Interviewer: The target is PTS glucose transporter subunit IIA from Erysipelotrichia.

Target sequence: MITSPLIGEYIEINTLNDHVFSQELLGKGIAILPSEGRVYAPFDGQVVMLFHTSHAIGLVSDENIELLIHIGIDTVNLDGKCFSPKVKTGDSFKKGDLLIEFDLQGISKAGYELFTPVIVTNSDLFDIEKISKKSQLTHDDVVFYLGKKEVN

Starting minibinder: MTIEELVALARERRRARRRGEPVPELSASMRLITVDGRRAAEVTLDGEVYVYPDPDAATVIVVLFLLEPQ

Folding the sequences together gives this model.
């Protein structure tokens, strides 16, 4: 199970105006329009990669679920402005830990959309049993229910 | 190389690692460039250069790093 890493509104990822995300090329996902500038750990795991600009973070769970969280659209162009990471690549974390703080108002004032893709990048290895479409999410809400697909 | 092909490469490398198979070393980097007044992603893989008109193509590098040892 994967909880929402952000507090905000559920958004259908296929409605985003960014081809890389809206066509689910990277895996099955949702988007979140955040109401608060914090990213929380959705499971116990490890940081695989924190982008040097800190607008995107890659995680792996203890159960080998790979998750990409990309804060906003085109926000790599901020060159790290508005983002304050609380972890680094290689760090272990527990569910609910704060991973990144970001300045919602600063990003919006700079002219960037805040829609935040949350993508299971190895979703082809799992049966996605359910995706919760609850319109208002907290970081305690489960958004992905996953079963293992491969047979030993 | 298309974005789809790059993602497929990353997924195949991940599968091979899980099977315990050797995975060739891949040198990967990215930077933002400007093409016709718009920001684009330049991705270099083993010395080969690819340009993607969507700056969010930088997330492809994140996918590759999720599959590589730190």
């Amino acid at each position: 199970m994967i909880t929402s890493p952000l507090i905000g509104e559920y958004i259908e990822i296929n409605t985003l105006n960014d081809h890389v995300f809206s066509q689910e090329l990277l895996g099955k996902g949702i988007a979140i329009l955040p109401s608060e500038g914090r990213v929380y750990a959705p499971f116990d795991g490890q940081v695989v990669m924190l982008f040097h600009t800190s607008h995107a973070i890659g995680l792996v769970s203890d159960e080998n679920i790979e998750l990409l969280i990309h804060i906003g659209i085109d926000t790599v162009n901020l060159d790290g402005k508005c983002f304050s990471p609380k972890v680094k690549t290689g760090d272990s974390f527990k569910k609910g830990d704060l991973l990144i703080e970001f300045d919602l108002q600063g990003i919006s004032k700079a002219g960037y959309e805040l829609f935040t893709p949350v993508i299971v990048t190895n979703s082809d290895l799992f049966d996605i049993e359910k995706i919760s479409k609850k319109s208002q999410l907290t970081h305690d809400d489960v958004v992905f229910y996953l079963g293992k697909k491969e047979v030993n | 190389m298309t974005i789809e092909e790059l993602v497929a490469l990353a997924r195949e490398r991940r599968r091979a690692r899980r099977r315990g198979e050797p995975v060739p070393e891949l040198s990967a980097s990215m930077r933002l460039i400007t093409v016709d007044g718009r920001r684009a992603a330049e991705v270099t893989l083993d010395g080969e250069v690819y340009v993607y008109p969507d700056p969010d193509a930088a997330t492809v590098i994140v996918v590759l790093f999720l599959l590589e040892p730190q």

Designer: All structures and outcomes here are model predictions, untested by experiment.

Interviewer: The first step is R18H, in the binder's first helix, where the arginine rests against target L125. What happens?

Designer: Predicted affinity is essentially unchanged, so the starting design remains the running best. Histidine also reaches L125, suggesting that either side chain can cover this leucine.

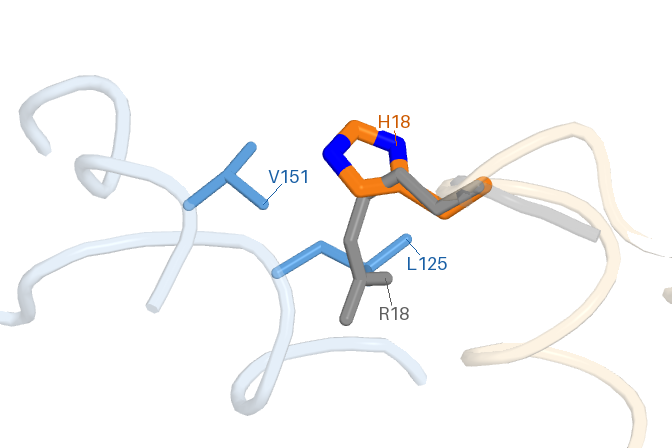
R18H near target L125 and V151, with the old side chain gray, the new one orange and target residues blue. Throughout, dashed lines are the polar contacts of just the one model drawn; a bond that most other predictions lack is treated as absent in the text.

Interviewer: What about R39L with I61W? R39, on the second strand, touches target N77, while I61, in the second helix, has no steady contact.

Designer: The pair is predicted to destabilize the complex and is dropped. No reliable pose emerges, and the lost polar group can't be separated from the added bulk.

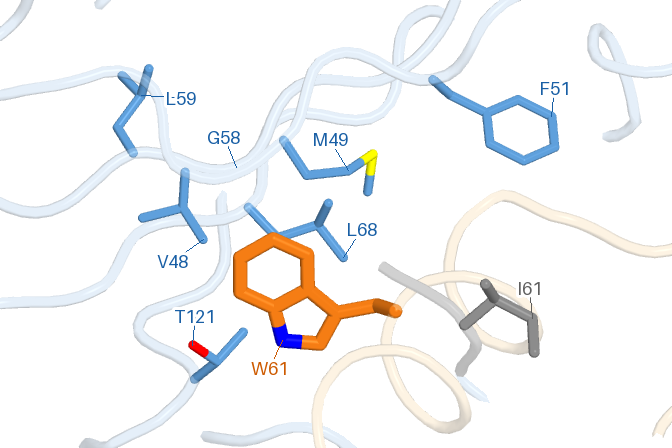
I61W with target residues including M49, F51 and L68.

Interviewer: And I3E, where the first helix just grazes target L25?

Designer: Predicted affinity falls. The binder's placement becomes uncertain, and such a faint original contact does little to explain why.

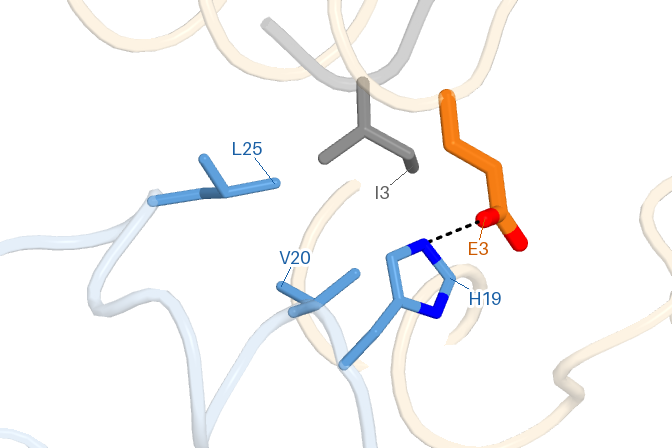
I3E beside target H19, V20 and L25.

Interviewer: T59 in the second helix lies against target H70. How does T59V fare?

Designer: It is predicted to destabilize the complex, leaving no dependable pose. Valine has threonine's shape without its hydroxyl, so polarity may matter here.

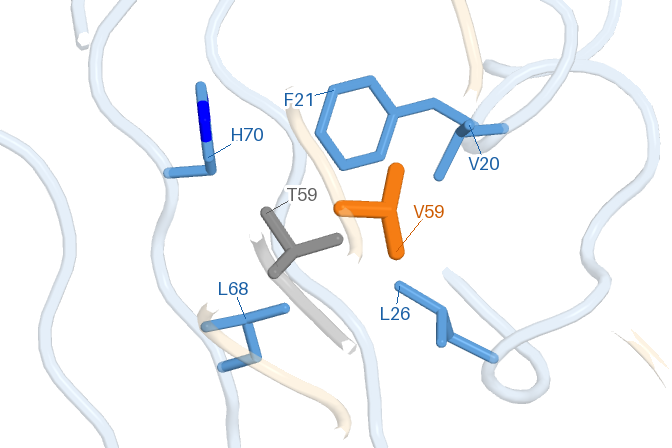
T59V with target residues including F21, L68 and H70.

Interviewer: Next, R14G with F65H. R14 in the first helix forms a salt bridge with target E66, and F65 in the second has no consistent partner.

Designer: Predicted affinity falls sharply, with no trustworthy pose. Glycine removes the bridge and tends to loosen helices, while histidine makes a greasy position more polar. Either could be responsible.

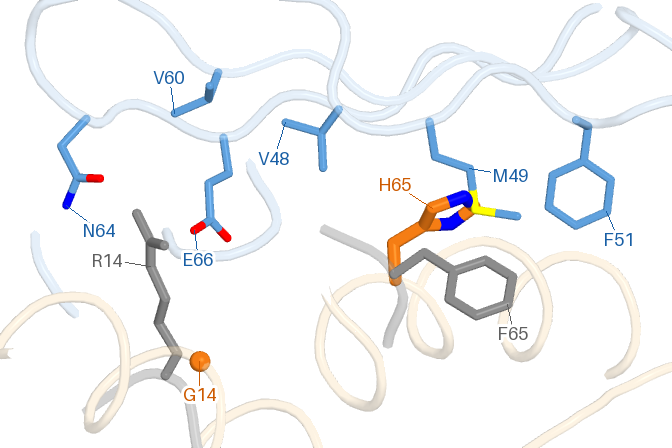
R14G and F65H with target residues including M49, F51 and E66.

Interviewer: What does P55I do? That proline, at the start of the second helix, brushes target D74, V76 and N77.

Designer: It is predicted to stabilize the complex greatly and becomes the running best. Isoleucine settles against D74 and V76, its branched hydrocarbon probably suiting the valine. The pose shifts too: binder I3 meets target V20, binder V7 meets target L25, and binder R11 pairs with target D124. Binder D54 leaves target V20 and the like-charged D74, so the benefit may extend beyond one contact.

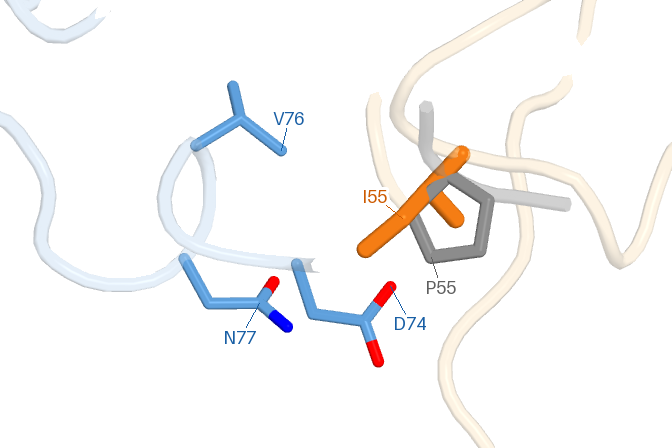
P55I beside target D74, V76 and N77.

Interviewer: Then D54N with T59E? D54, in the loop before that helix, sits near another negative charge, target D18. T59 now touches target F51.

Designer: Predicted affinity rises, and both mutations enter the running best. N54 hydrogen-bonds to D18, while E59 lies against target F51 and V76 and hydrogen-bonds to target H55. Binder D56 also moves clear of D18. Less repulsion and new hydrogen bonds are plausible reasons, though neither mutation can claim the credit alone.

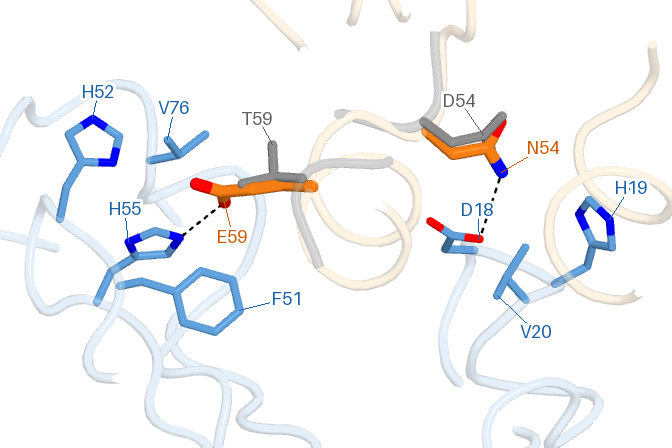
D54N and T59E with target residues including D18, F51, H55 and V76.

Interviewer: Binder F65 now rests on target L26 and T121. What comes of F65W?

Designer: The mutation is predicted to destabilize the complex. Tryptophan keeps both partners, and binder R15 gains a salt bridge to target D124, but binder V7 loses target L26 and binder L64 loses target L68. The larger ring may displace nearby packing.

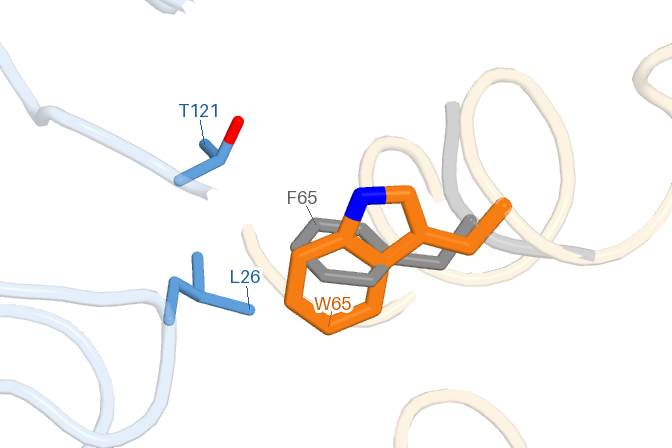
F65W beside target L26 and T121.

Interviewer: How about E4A? This first-helix glutamate touches and hydrogen-bonds to target H19.

Designer: Predicted affinity falls steeply. Alanine only skims target L25, and binder D56 is again close to target D18. The bond to H19 probably helps hold the binder in position.

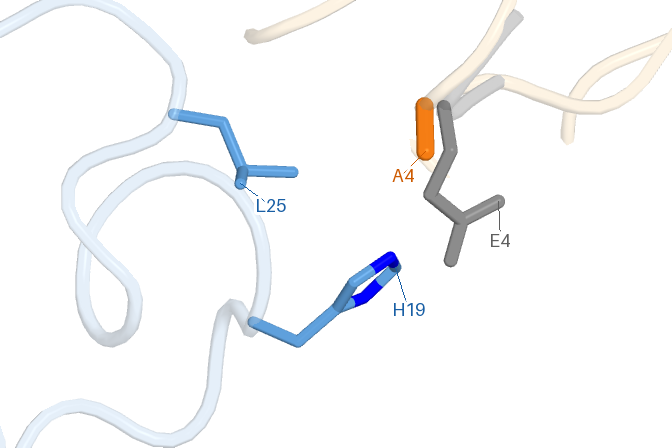
E4A near target H19 and L25.

Interviewer: One helical turn along, V7 nestles against target L25 and L26. What about V7L?

Designer: That is predicted to destabilize the complex. Leucine touches the same pair, but binder E4 loses its packing against target H19, and binder R11 its bridge to target D124. The longer side chain may nudge the helix aside.

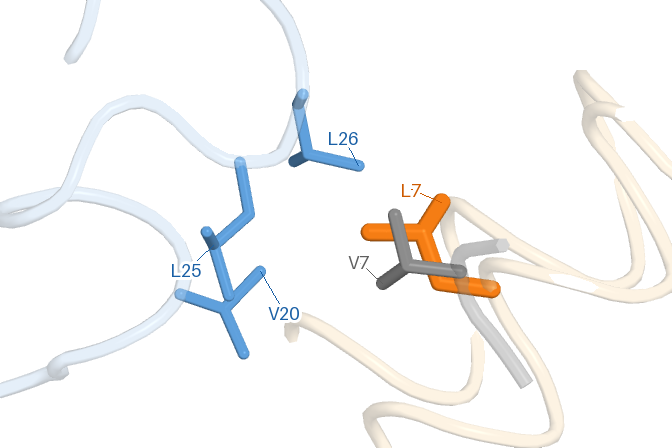
V7L with target V20, L25 and L26.

Interviewer: And E59F, replacing the glutamate that contacts target F51, V76 and H55?

Designer: There is a large fall in predicted affinity. The ring touches all three plus target H52, but loses the hydrogen bond to H55. Binder L32 also leaves target V76, and binder R39 loses a hydrogen bond to target N77. Extra nonpolar surface apparently can't compensate.

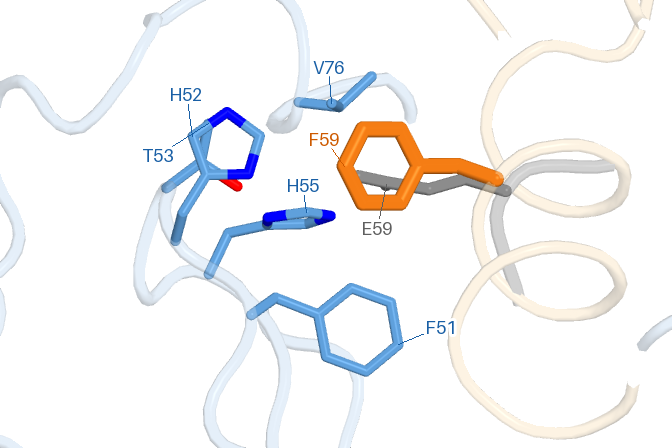
E59F with target residues including F51, H52, H55 and V76.

Interviewer: Binder I61 now makes glancing contact with target L26. What does I61E do?

Designer: It is predicted to destabilize the complex severely. Glutamate presses against that leucine, while binder F65 loses it and binder L64 loses target L68. A charge is probably costly amid this hydrophobic packing.

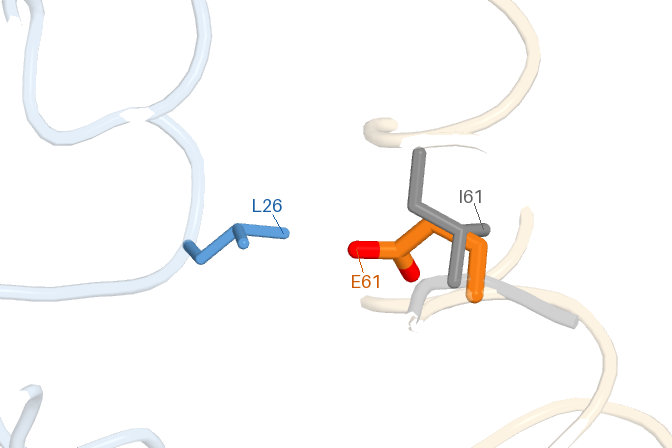
I61E beside target L26.

Interviewer: On the first strand, L32 leans on target V76. What follows from L32V?

Designer: Predicted affinity falls a long way. Valine makes no steady target contact, and binder V7, N54 and I55 each lose some packing. Leucine's extra reach seems to support the wider interface.

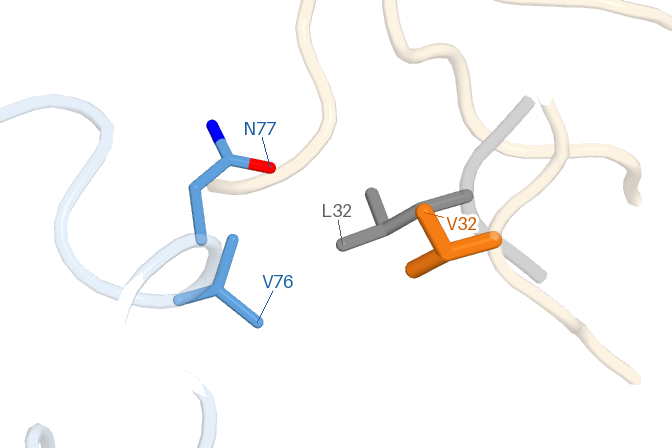
L32V near target V76 and N77.

Interviewer: Consider R39Y with N54V. R39 hydrogen-bonds to target N77, and N54 to target D18.

Designer: Together they are predicted to destabilize the complex markedly, and no convincing pose remains. Valine's side chain can't hydrogen-bond, and tyrosine lacks arginine's flexibility, but their shares are unknown.

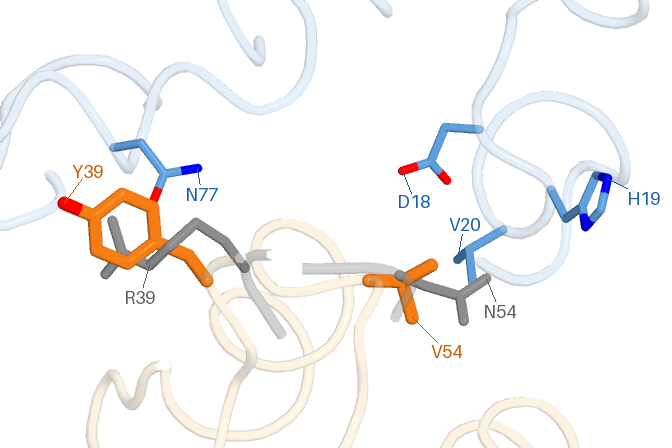
R39Y and N54V with target D18, H19, V20 and N77.

Interviewer: What about R11Q in the first helix? The arginine bridges to target D124 and hydrogen-bonds to the backbone of target L26 and T121.

Designer: Predicted affinity rises, making this the running best. Glutamine bonds to the backbone of target L25, and binder R14 takes over the backbone of T121. Perhaps a shorter, neutral residue fits better in this arginine-rich helix, though the contacts alone don't explain the gain.

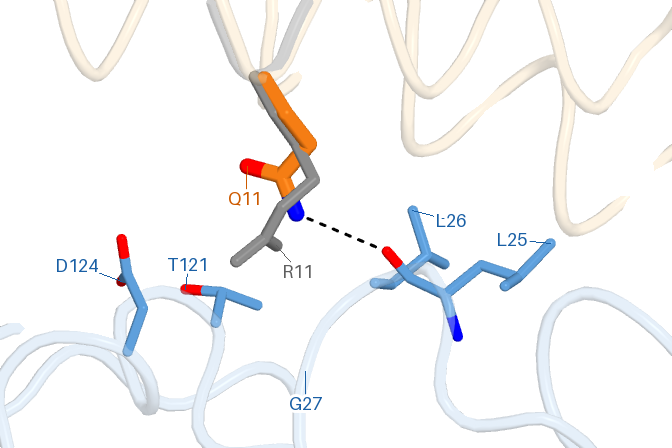
R11Q with target residues including L25, L26, T121 and D124.

Interviewer: And E59V, where glutamate still lies on target F51 and V76 and bonds to target H55?

Designer: It is predicted to destabilize the complex heavily. Valine keeps the packing but loses the bond, and binder I55 comes away from target D74 and V76. With E59F and T59V, this suggests the position needs a polar group.

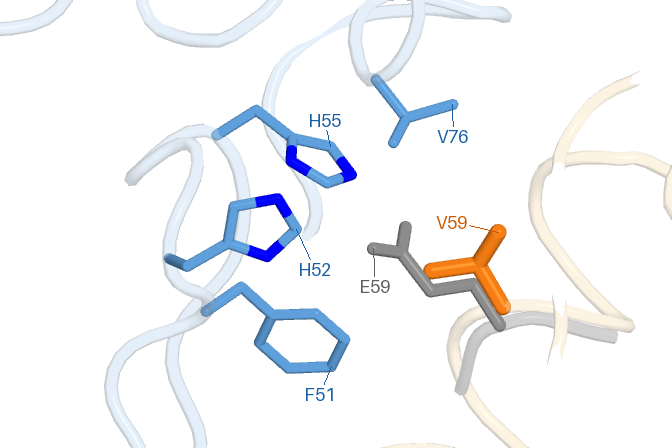
E59V with target F51, H52, H55 and V76.

Interviewer: How does E4M with L64G turn out? E4 bonds to target H19, and L64 in the second helix sits against target L68.

Designer: Predicted affinity falls substantially. Methionine rests on target L25 instead of H19, glycine hardly reaches target M49 and F51, and binder V60 loses F51. E4A suggests that losing H19 is costly, but the effect of L64G isn't isolated.

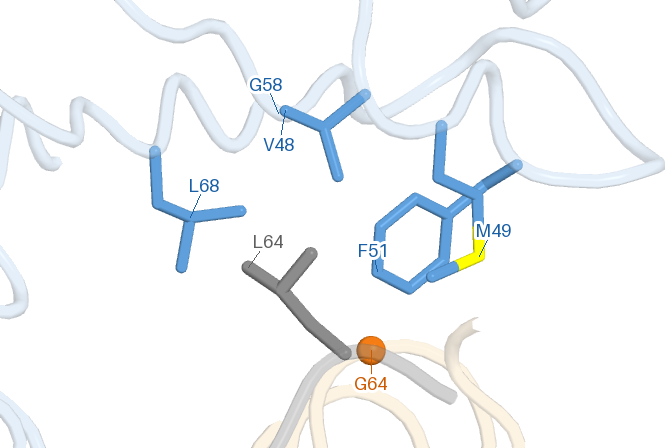
L64G with target residues including M49, F51 and L68.

Interviewer: What about L26V? The binder's own L26 is in a loop, without a steady target contact.

Designer: Predicted affinity holds about level, and the running best stays. Valine finds no steady partner either, which probably explains the indifference.

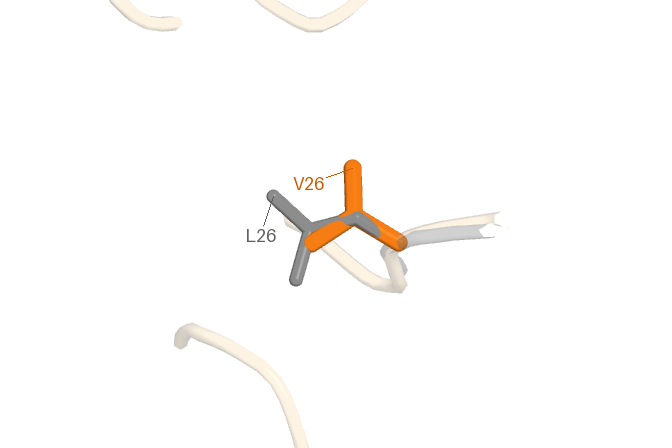
Binder L26V, with no target residue close enough to be drawn.

Interviewer: Which design is best overall?

Designer: The one carrying P55I, D54N, T59E and R11Q. Its modelled interface is confident, and its predicted affinity is far above that of the start.

Final sequence: MTIEELVALAQERRRARRRGEPVPELSASMRLITVDGRRAAEVTLDGEVYVYPNIDAAEVIVVLFLLEPQ

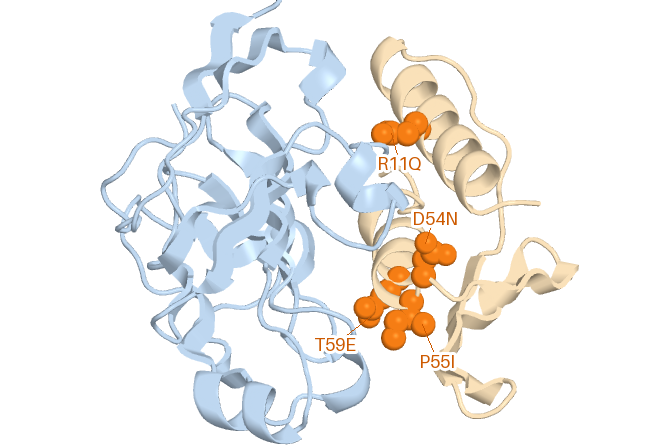
The final complex, with the target pale blue, the binder pale orange and side chains that differ from the start as orange spheres.

Interviewer: What does this target want from a binder?

Designer: The predictions favor well-sized hydrophobic side chains on its greasy patches: binder V7 on target L25 and L26, binder L32 and I55 on target V76, and binder F65 on target L26 and T121. Binder V60, V63 and L64 cover the patch of target M49, F51 and L68, although none is mutated alone.

Around that packing, they favor polar partners: binder E4 for target H19, binder E59 for target H55, and neutral Q11 for the backbone of target L25. The model also retains binder N54 with target D18, binder R39 with target N77 and binder R14 with target E66, though these change only in paired mutations. Binder D56 bonds to target H70 and the backbone of target D74, but is never varied.

The predictions argue against extra bulk at binder positions 7 and 65, a shorter side chain at 32, negative charge at 3 or 61, and nonpolar replacements at 4 or 59. Acidic side chains close to target D18 are probably best avoided too.